A nanobody against a fungal DUF3253 protein

Our target is a DUF3253 domain-containing protein from leotiomyceta, possibly one domain of it: MPLTDPQRPIVLAHTQRLLSTRDYPKTICPSEVARAFSAAELQMLNARSWRDAMEHVREVLWELREEGKVEILQRGEVLGDDVGLGDVRGPIRVRGKKED

Our starting nanobody is: QVQLQESGGGLVQPGGSLRLSCSASGSISGINIVGWYRQALGKQRELVANIYAEDVTLYIDSVKGRFTISRDNAKNMVYLQMNSLKPEDTAVYFCNADAVLSRSTAKAYDYWGQGTQVTVSS

In silico complex, binder last:
Amino acid sequence: MPLTDPQRPIVLAHTQRLLSTRDYPKTICPSEVARAFSAAELQMLNARSWRDAMEHVREVLWELREEGKVEILQRGEVLGDDVGLGDVRGPIRVRGKKED
Amino acid sequence: QVQLQESGGGLVQPGGSLRLSCSASGSISGINIVGWYRQALGKQRELVANIYAEDVTLYIDSVKGRFTISRDNAKNMVYLQMNSLKPEDTAVYFCNADAVLSRSTAKAYDYWGQGTQVTVSS
Repeated sequence: MPLTDPQRPIVLAHTQRLLSTRDYPKTICPSEVARAFSAAELQMLNARSWRDAMEHVREVLWELREEGKVEILQRGEVLGDDVGLGDVRGPIRVRGKKED
Repeated sequence: QVQLQESGGGLVQPGGSLRLSCSASGSISGINIVGWYRQALGKQRELVANIYAEDVTLYIDSVKGRFTISRDNAKNMVYLQMNSLKPEDTAVYFCNADAVLSRSTAKAYDYWGQGTQVTVSS
């Protein structure tokens, strides 16, 4: 389910806030972002629960990777650039890129 | 490095109006959220309204139709227009912002103002 223009700022804001809680090379789980939405935010996301919002979170994470701002990891290894959102299976972790 | 300052609080009769202002200063690359929270005596701080990027707004049910959040990006100002005030709106109101400090980072940090008192009383 693609993010709409009104939904994207909400998901991005929570994602960027949670990323600030971990210094490189520590990671976050996408579910931590989704669990941070308030009930009112979930309504705006057309989500009945944080689980329904997980696809929205993953979309934002791949957008941030395309912008060079995060790394997405699986089993401790950074995913190759050729692995898209539709290709990934199983749990992932995310971290901000190392800053100069 | 970012400082938020609220103004516009005061004493008002039920049914009255107030406009709160929040100014931001410091080195800011962008703002993801600005919001107003309130804390009544003996209670926990609660969200009142948020304004996100692209002027997406969100309000808690108890203030919908009475309060309006808006911003003026040219002035780095956010406002909360409070109409039809009720005694239960009495609280200290805090401005909160999540700000991105550099275009190169995925991280946003939150900042809080010191609060402004709103009292709605006969």

The site on the target is mostly helical, taking in P6 to S20 and A40 to M44, with L64, K69, V70 and E99 also involved. All structures and outcomes here are computed, with each effect resting on a model's assessment of the interface and nothing measured. Numbering is sequential along each chain, with no antibody scheme. Mutations are always in the binder, and each round is compared with the incumbent, the best design so far.

We begin with Y52F and D110Y. Y52, in CDR2, lies against target P9 and I10 and hydrogen-bonds to E41, while D110, in CDR3, grazes target R17. Predicted affinity falls sharply, and the model cannot place the binder reliably. Losing the tyrosine hydroxyl or the negative charge near R17 could be responsible.

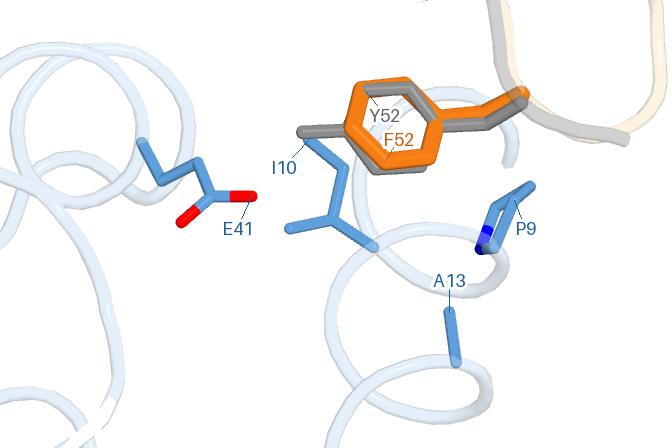
Y52F overlaid on the earlier pose near target P9, I10 and E41, with the old side chain gray, the new one orange and target residues blue. These views use one predicted model apiece and draw its polar contacts as dashes; the text goes by what most predictions agree on, which may be fewer bonds.

Next come T57W and K107S. T57 brushes target M44, and K107 rests on target L19 and S20 and hydrogen-bonds to the R22 backbone. Predicted affinity falls steeply, leaving no dependable pose. Serine may be too short to cover that patch, or tryptophan too bulky at 57.

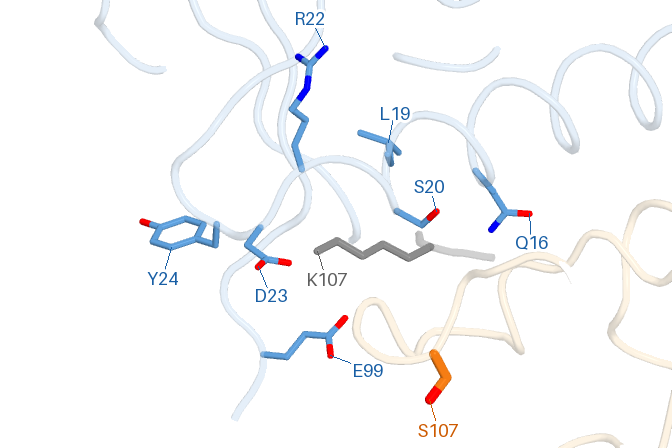
K107S overlaid on the earlier pose near target L19, S20 and R22.

Round three combines N32V, A53T and A106V. In CDR1, N32 touches target A13 and hydrogen-bonds to Q16. A53 meets target P9, and A106 touches target K69 while its backbone bonds to Q16. Predicted affinity rises, and this becomes the incumbent. V32 contacts A13 and Q16 without the hydrogen bond, and T53 stays on P9. V106 keeps its backbone bond and adds packing against target Q16, L19 and L64. Filling that largely nonpolar patch is a plausible gain, though the three mutations share the credit.

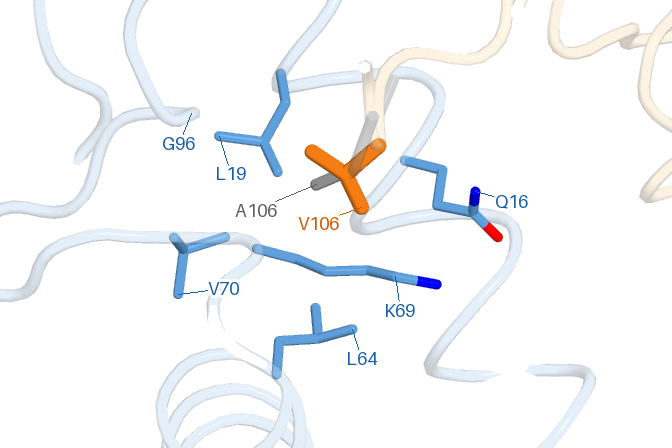
A106V among target Q16, L19, L64 and K69.

Now take L58F and V106I, where L58 lies against target A40 and M44, and V106 occupies the patch just described. Predicted affinity falls. F58 finds no new partners, I106 loses target L19, and binder T53 and V56 lose target P9 and I10, respectively. The larger side chains may be nudging the loops out of place.

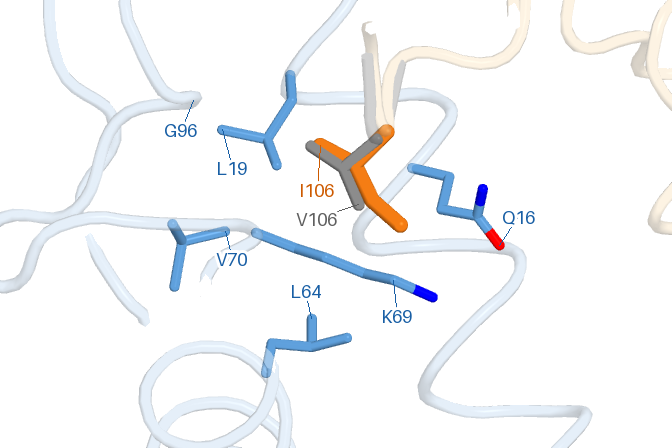
V106I beside target Q16, L19, L64 and K69.

Round five brings A108Q and Y109E. A108 nestles against target Q16, its backbone hydrogen-bonding to both Q16 and S20, and Y109 leans on S20. There is a large fall in predicted affinity. Q108 still touches Q16, but both bonds disappear, as does the one from binder V106. E109 makes no lasting contact, and a new salt bridge from K107 to target D23 does not compensate. A small residue at 108 probably lets the backbone get close enough to bond.

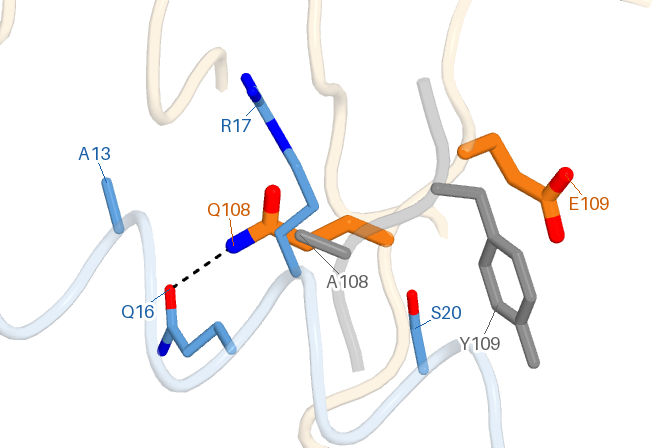
A108Q and Y109E near target Q16, R17 and S20.

Then we have V56I, V106P and A108K. V56 covers target P6, P9 and I10, and the other two supply backbone bonds to target Q16. Predicted affinity falls a long way. The binder shifts: I56 keeps only P9, P106 moves to target T21, R22 and D23, and K108 loses touch. Proline restricts the backbone and has no amide hydrogen, so it may disrupt this loop, as may the long lysine.

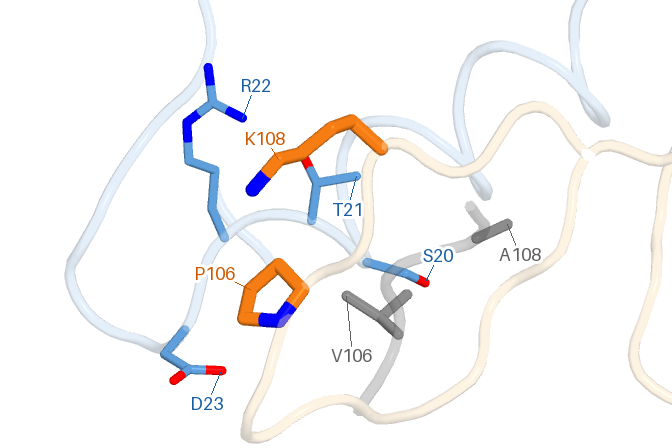
V106P and A108K near target S20 to D23, with the old binder overlaid on the new pose.

Round seven pairs I33M with S102R. I33 touches target A13, while S102 has no regular partner. Predicted affinity rises, and both are carried forward. M33 remains on A13, R102 forms a salt bridge with target E99, and binder N96 gains a hydrogen bond to target R17. The new charge pair is an appealing explanation, but methionine may contribute too.

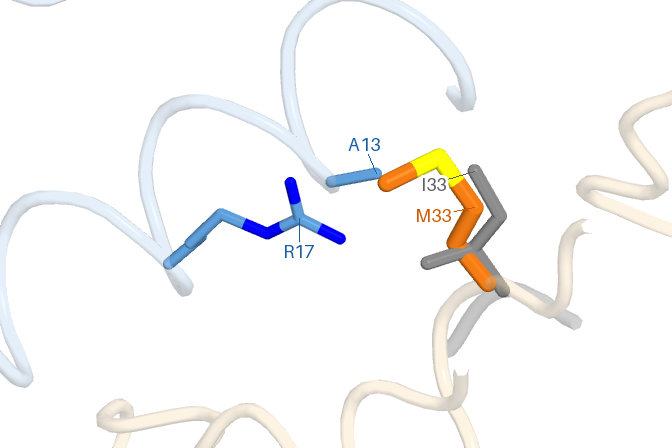
I33M beside target A13 and R17.

Consider Y52K and L58R. Y52 spans target P9, I10 and E41, and L58 spans target A40, E41 and M44. Predicted affinity falls heavily, with no trustworthy placement. Although E41 is acidic, its surroundings are largely nonpolar and may accommodate two positive charges poorly.

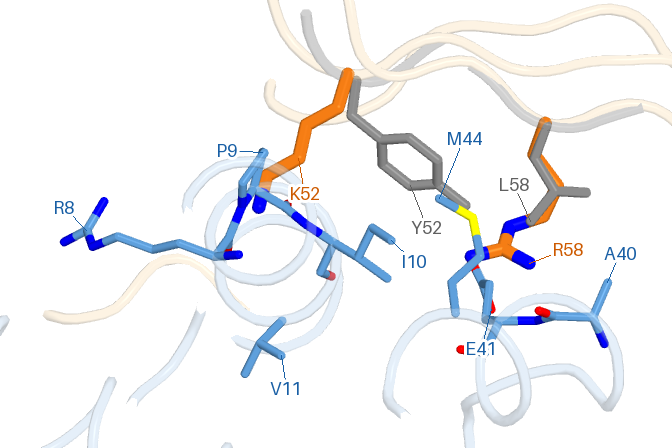
Y52K and L58R overlaid on the earlier pose near target I10, E41 and M44.

Round nine tries N50E, V56L and V100T. N50 and V100 only skim target E41 and Q16, respectively, while V56 sits on target P6, P9 and I10. The result is a steep fall in predicted affinity and an unresolved pose. E50 could repel E41, although the other two mutations cannot be excluded.

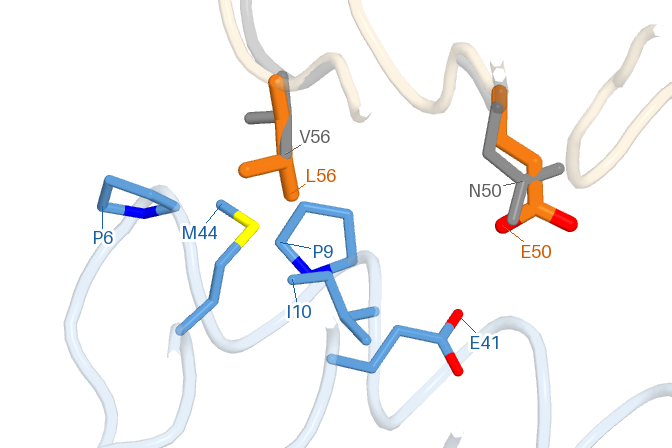
N50E and V56L overlaid on the earlier pose near target P6, I10 and E41.

Next are T105G and D110G. T105 touches and hydrogen-bonds to target E99, and D110 lies at the edge of target R17. Predicted affinity falls markedly. G105 loses E99, as does binder R102, and binder D98 stops packing against R17, which G110 still grazes. Removing the hydroxyl and loosening CDR3 with two glycines could both be costly.

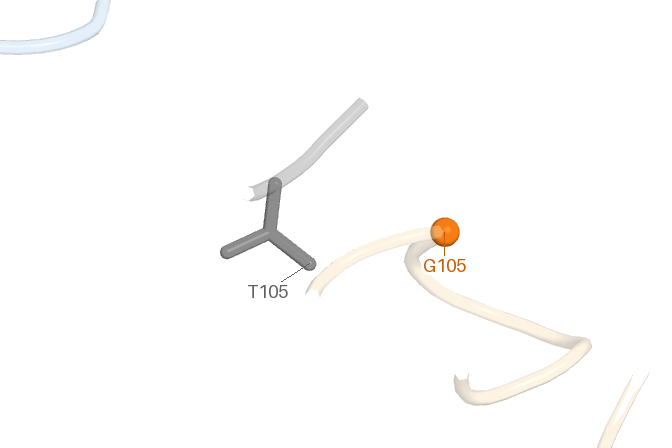
T105G with the old binder overlaid on the new pose, and no target residue near enough to draw.

Round eleven makes D98A and T105S. D98 forms a salt bridge with target R17, and T105 has its bond to target E99. Predicted affinity rises, giving a new incumbent. S105 keeps that bond, suggesting that a hydroxyl is enough here. A98 hardly reaches R17, and binder V32 and V106 pack less against target Q16, so the contacts do not explain the gain.

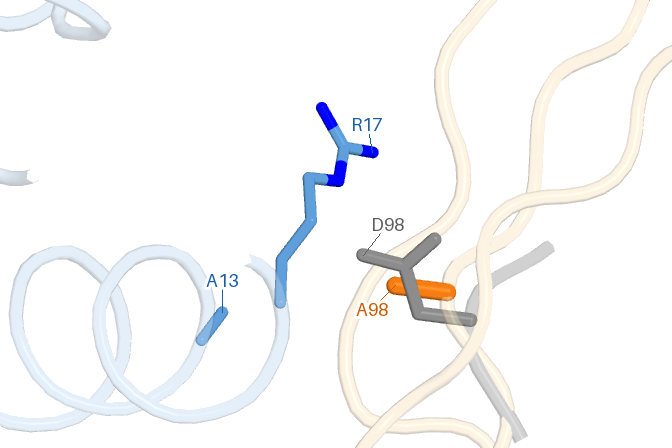
D98A near target A13 and R17.

We turn to Y52W, V106Y and A108Y. Y52 bonds to target E41, V106 now touches target L19, L64, K69 and V70, and A108 hugs target Q16. Predicted affinity falls drastically, and no convincing complex emerges. These closely fitted positions probably lack room for larger aromatic side chains.

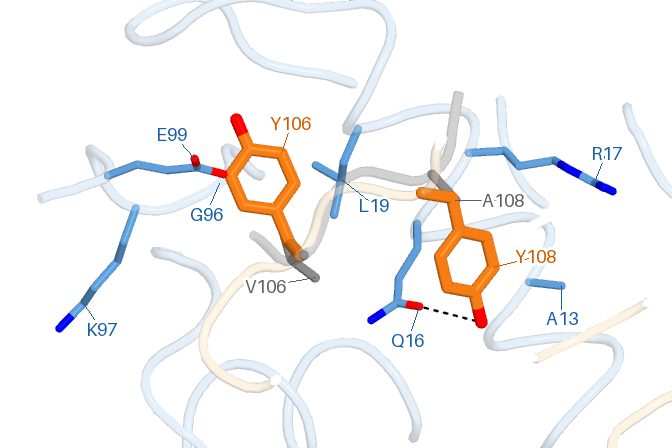
V106Y and A108Y near target Q16, R17 and L19.

Round thirteen joins V32I, Y52K and L58V. V32 touches target A13, Y52 covers target P9, I10 and E41, and L58 covers target A40, E41 and M44. Predicted affinity falls. I32 adds target Q16, and V58 trades A40 for I10. K52 keeps P9 and I10 but loses E41, despite their opposite charges, while binder M33 and T53 lose their packing. Tyrosine may reach E41 with a geometry that lysine does not match.

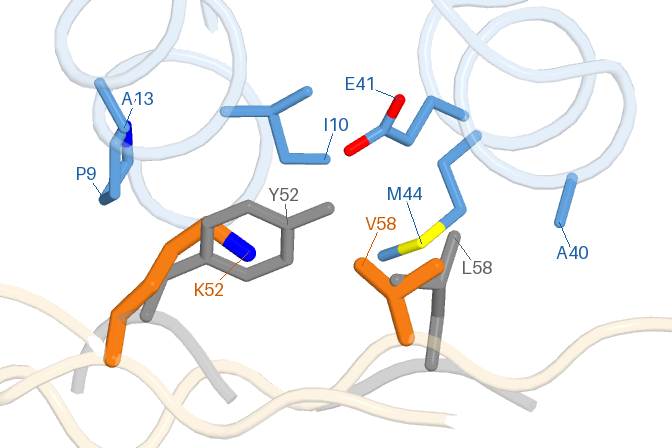
Y52K and L58V near target P9, I10, E41 and M44.

Now come Y52F, V56A and V106L. Y52 and V56 share target P9 and I10, and V106 sits by target L19 and V70. Predicted affinity falls far, and the pose is uncertain. The binder gives up a hydroxyl, some nonpolar surface and valine's shape at 106, any of which might matter.

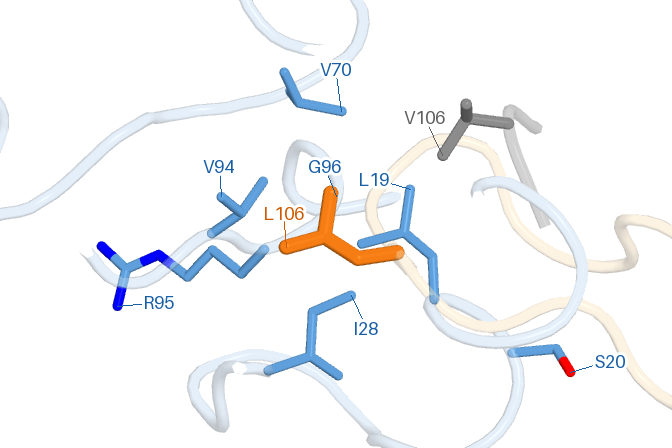
V106L overlaid on the earlier pose near target L19, S20 and V70.

Round fifteen uses E54G, L58V and A99I. Binder E54 and A99 have no persistent contacts, and L58 meets target A40, E41 and M44. Predicted affinity rises, and all three join the incumbent. G54 and I99 still have no partners, and V58 keeps A40 and E41. Binder A98 settles against target R17, while T53 and V56 lose their packing on target P9. The contacts offer no clear explanation, and loop shape may be involved. Since L58V is tolerated here, round thirteen's loss more likely came from Y52K or V32I.

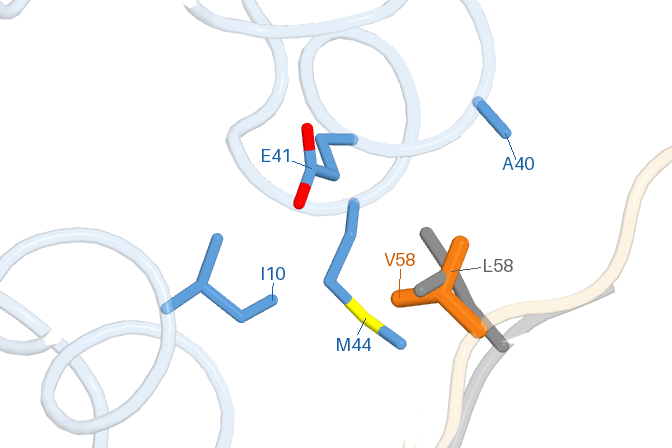
L58V near target A40, E41 and M44.

Then come T53V and K107W. T53 is just within reach of target P9, and K107 lies across target L19 and S20, bonding to the R22 backbone. Predicted affinity holds about level, so the incumbent stays. V53 remains peripheral. W107 loses the bond but keeps L19 and S20 and adds target G96, suggesting that covering this surface may matter more than carrying a charge.

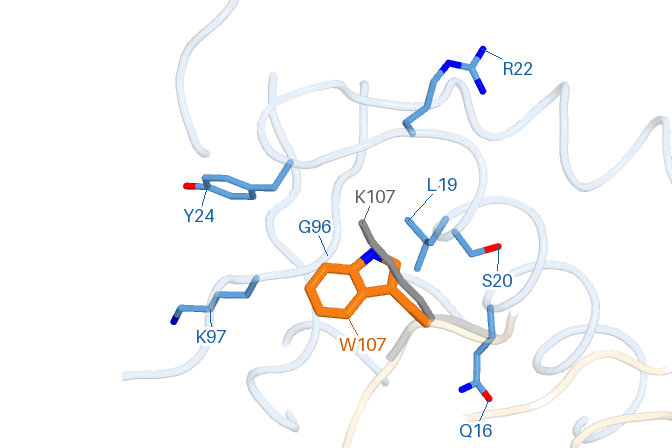
K107W beside target L19, S20, R22 and G96.

The best design is therefore that of round fifteen, with a confidently modelled interface and predicted affinity far above the start. It carries N32V, I33M, A53T, E54G, L58V, D98A, A99I, S102R, T105S and A106V. Its sequence is: QVQLQESGGGLVQPGGSLRLSCSASGSISGIVMVGWYRQALGKQRELVANIYTGDVTVYIDSVKGRFTISRDNAKNMVYLQMNSLKPEDTAVYFCNAAIVLRRSSVKAYDYWGQGTQVTVSS

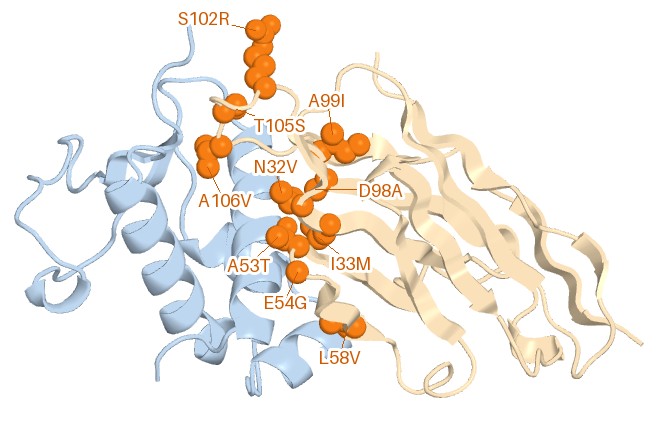
The whole final complex, with the target pale blue, the binder pale orange and side chains that differ from the start as orange spheres.

So what does this target want? Mutations always came in groups, so each preference is an inference. In CDR3, the predictions favor valine at 106 against target L19, L64, K69 and V70, and alanine at 108, with both backbones bonding to target Q16. They favor a long or broad side chain at 107, a hydroxyl at 105 for target E99, and Y109 against target S20. Target R17 is met by binder M33, N96, A98 and D110, the last now forming a salt bridge. R102 arrived with a gain, but its bridge is not among the final contacts.

In CDR1 and CDR2, the predictions favor nonpolar V32 and M33 over target A13, tyrosine at 52 to cover target P9 and I10 while bonding to E41, and compact valines at 56 and 58. They disfavor replacing Y52 or V56, going beyond valine at 106 or alanine at 108, putting glycines at 105 and 110 together, and crowding new charges around target E41.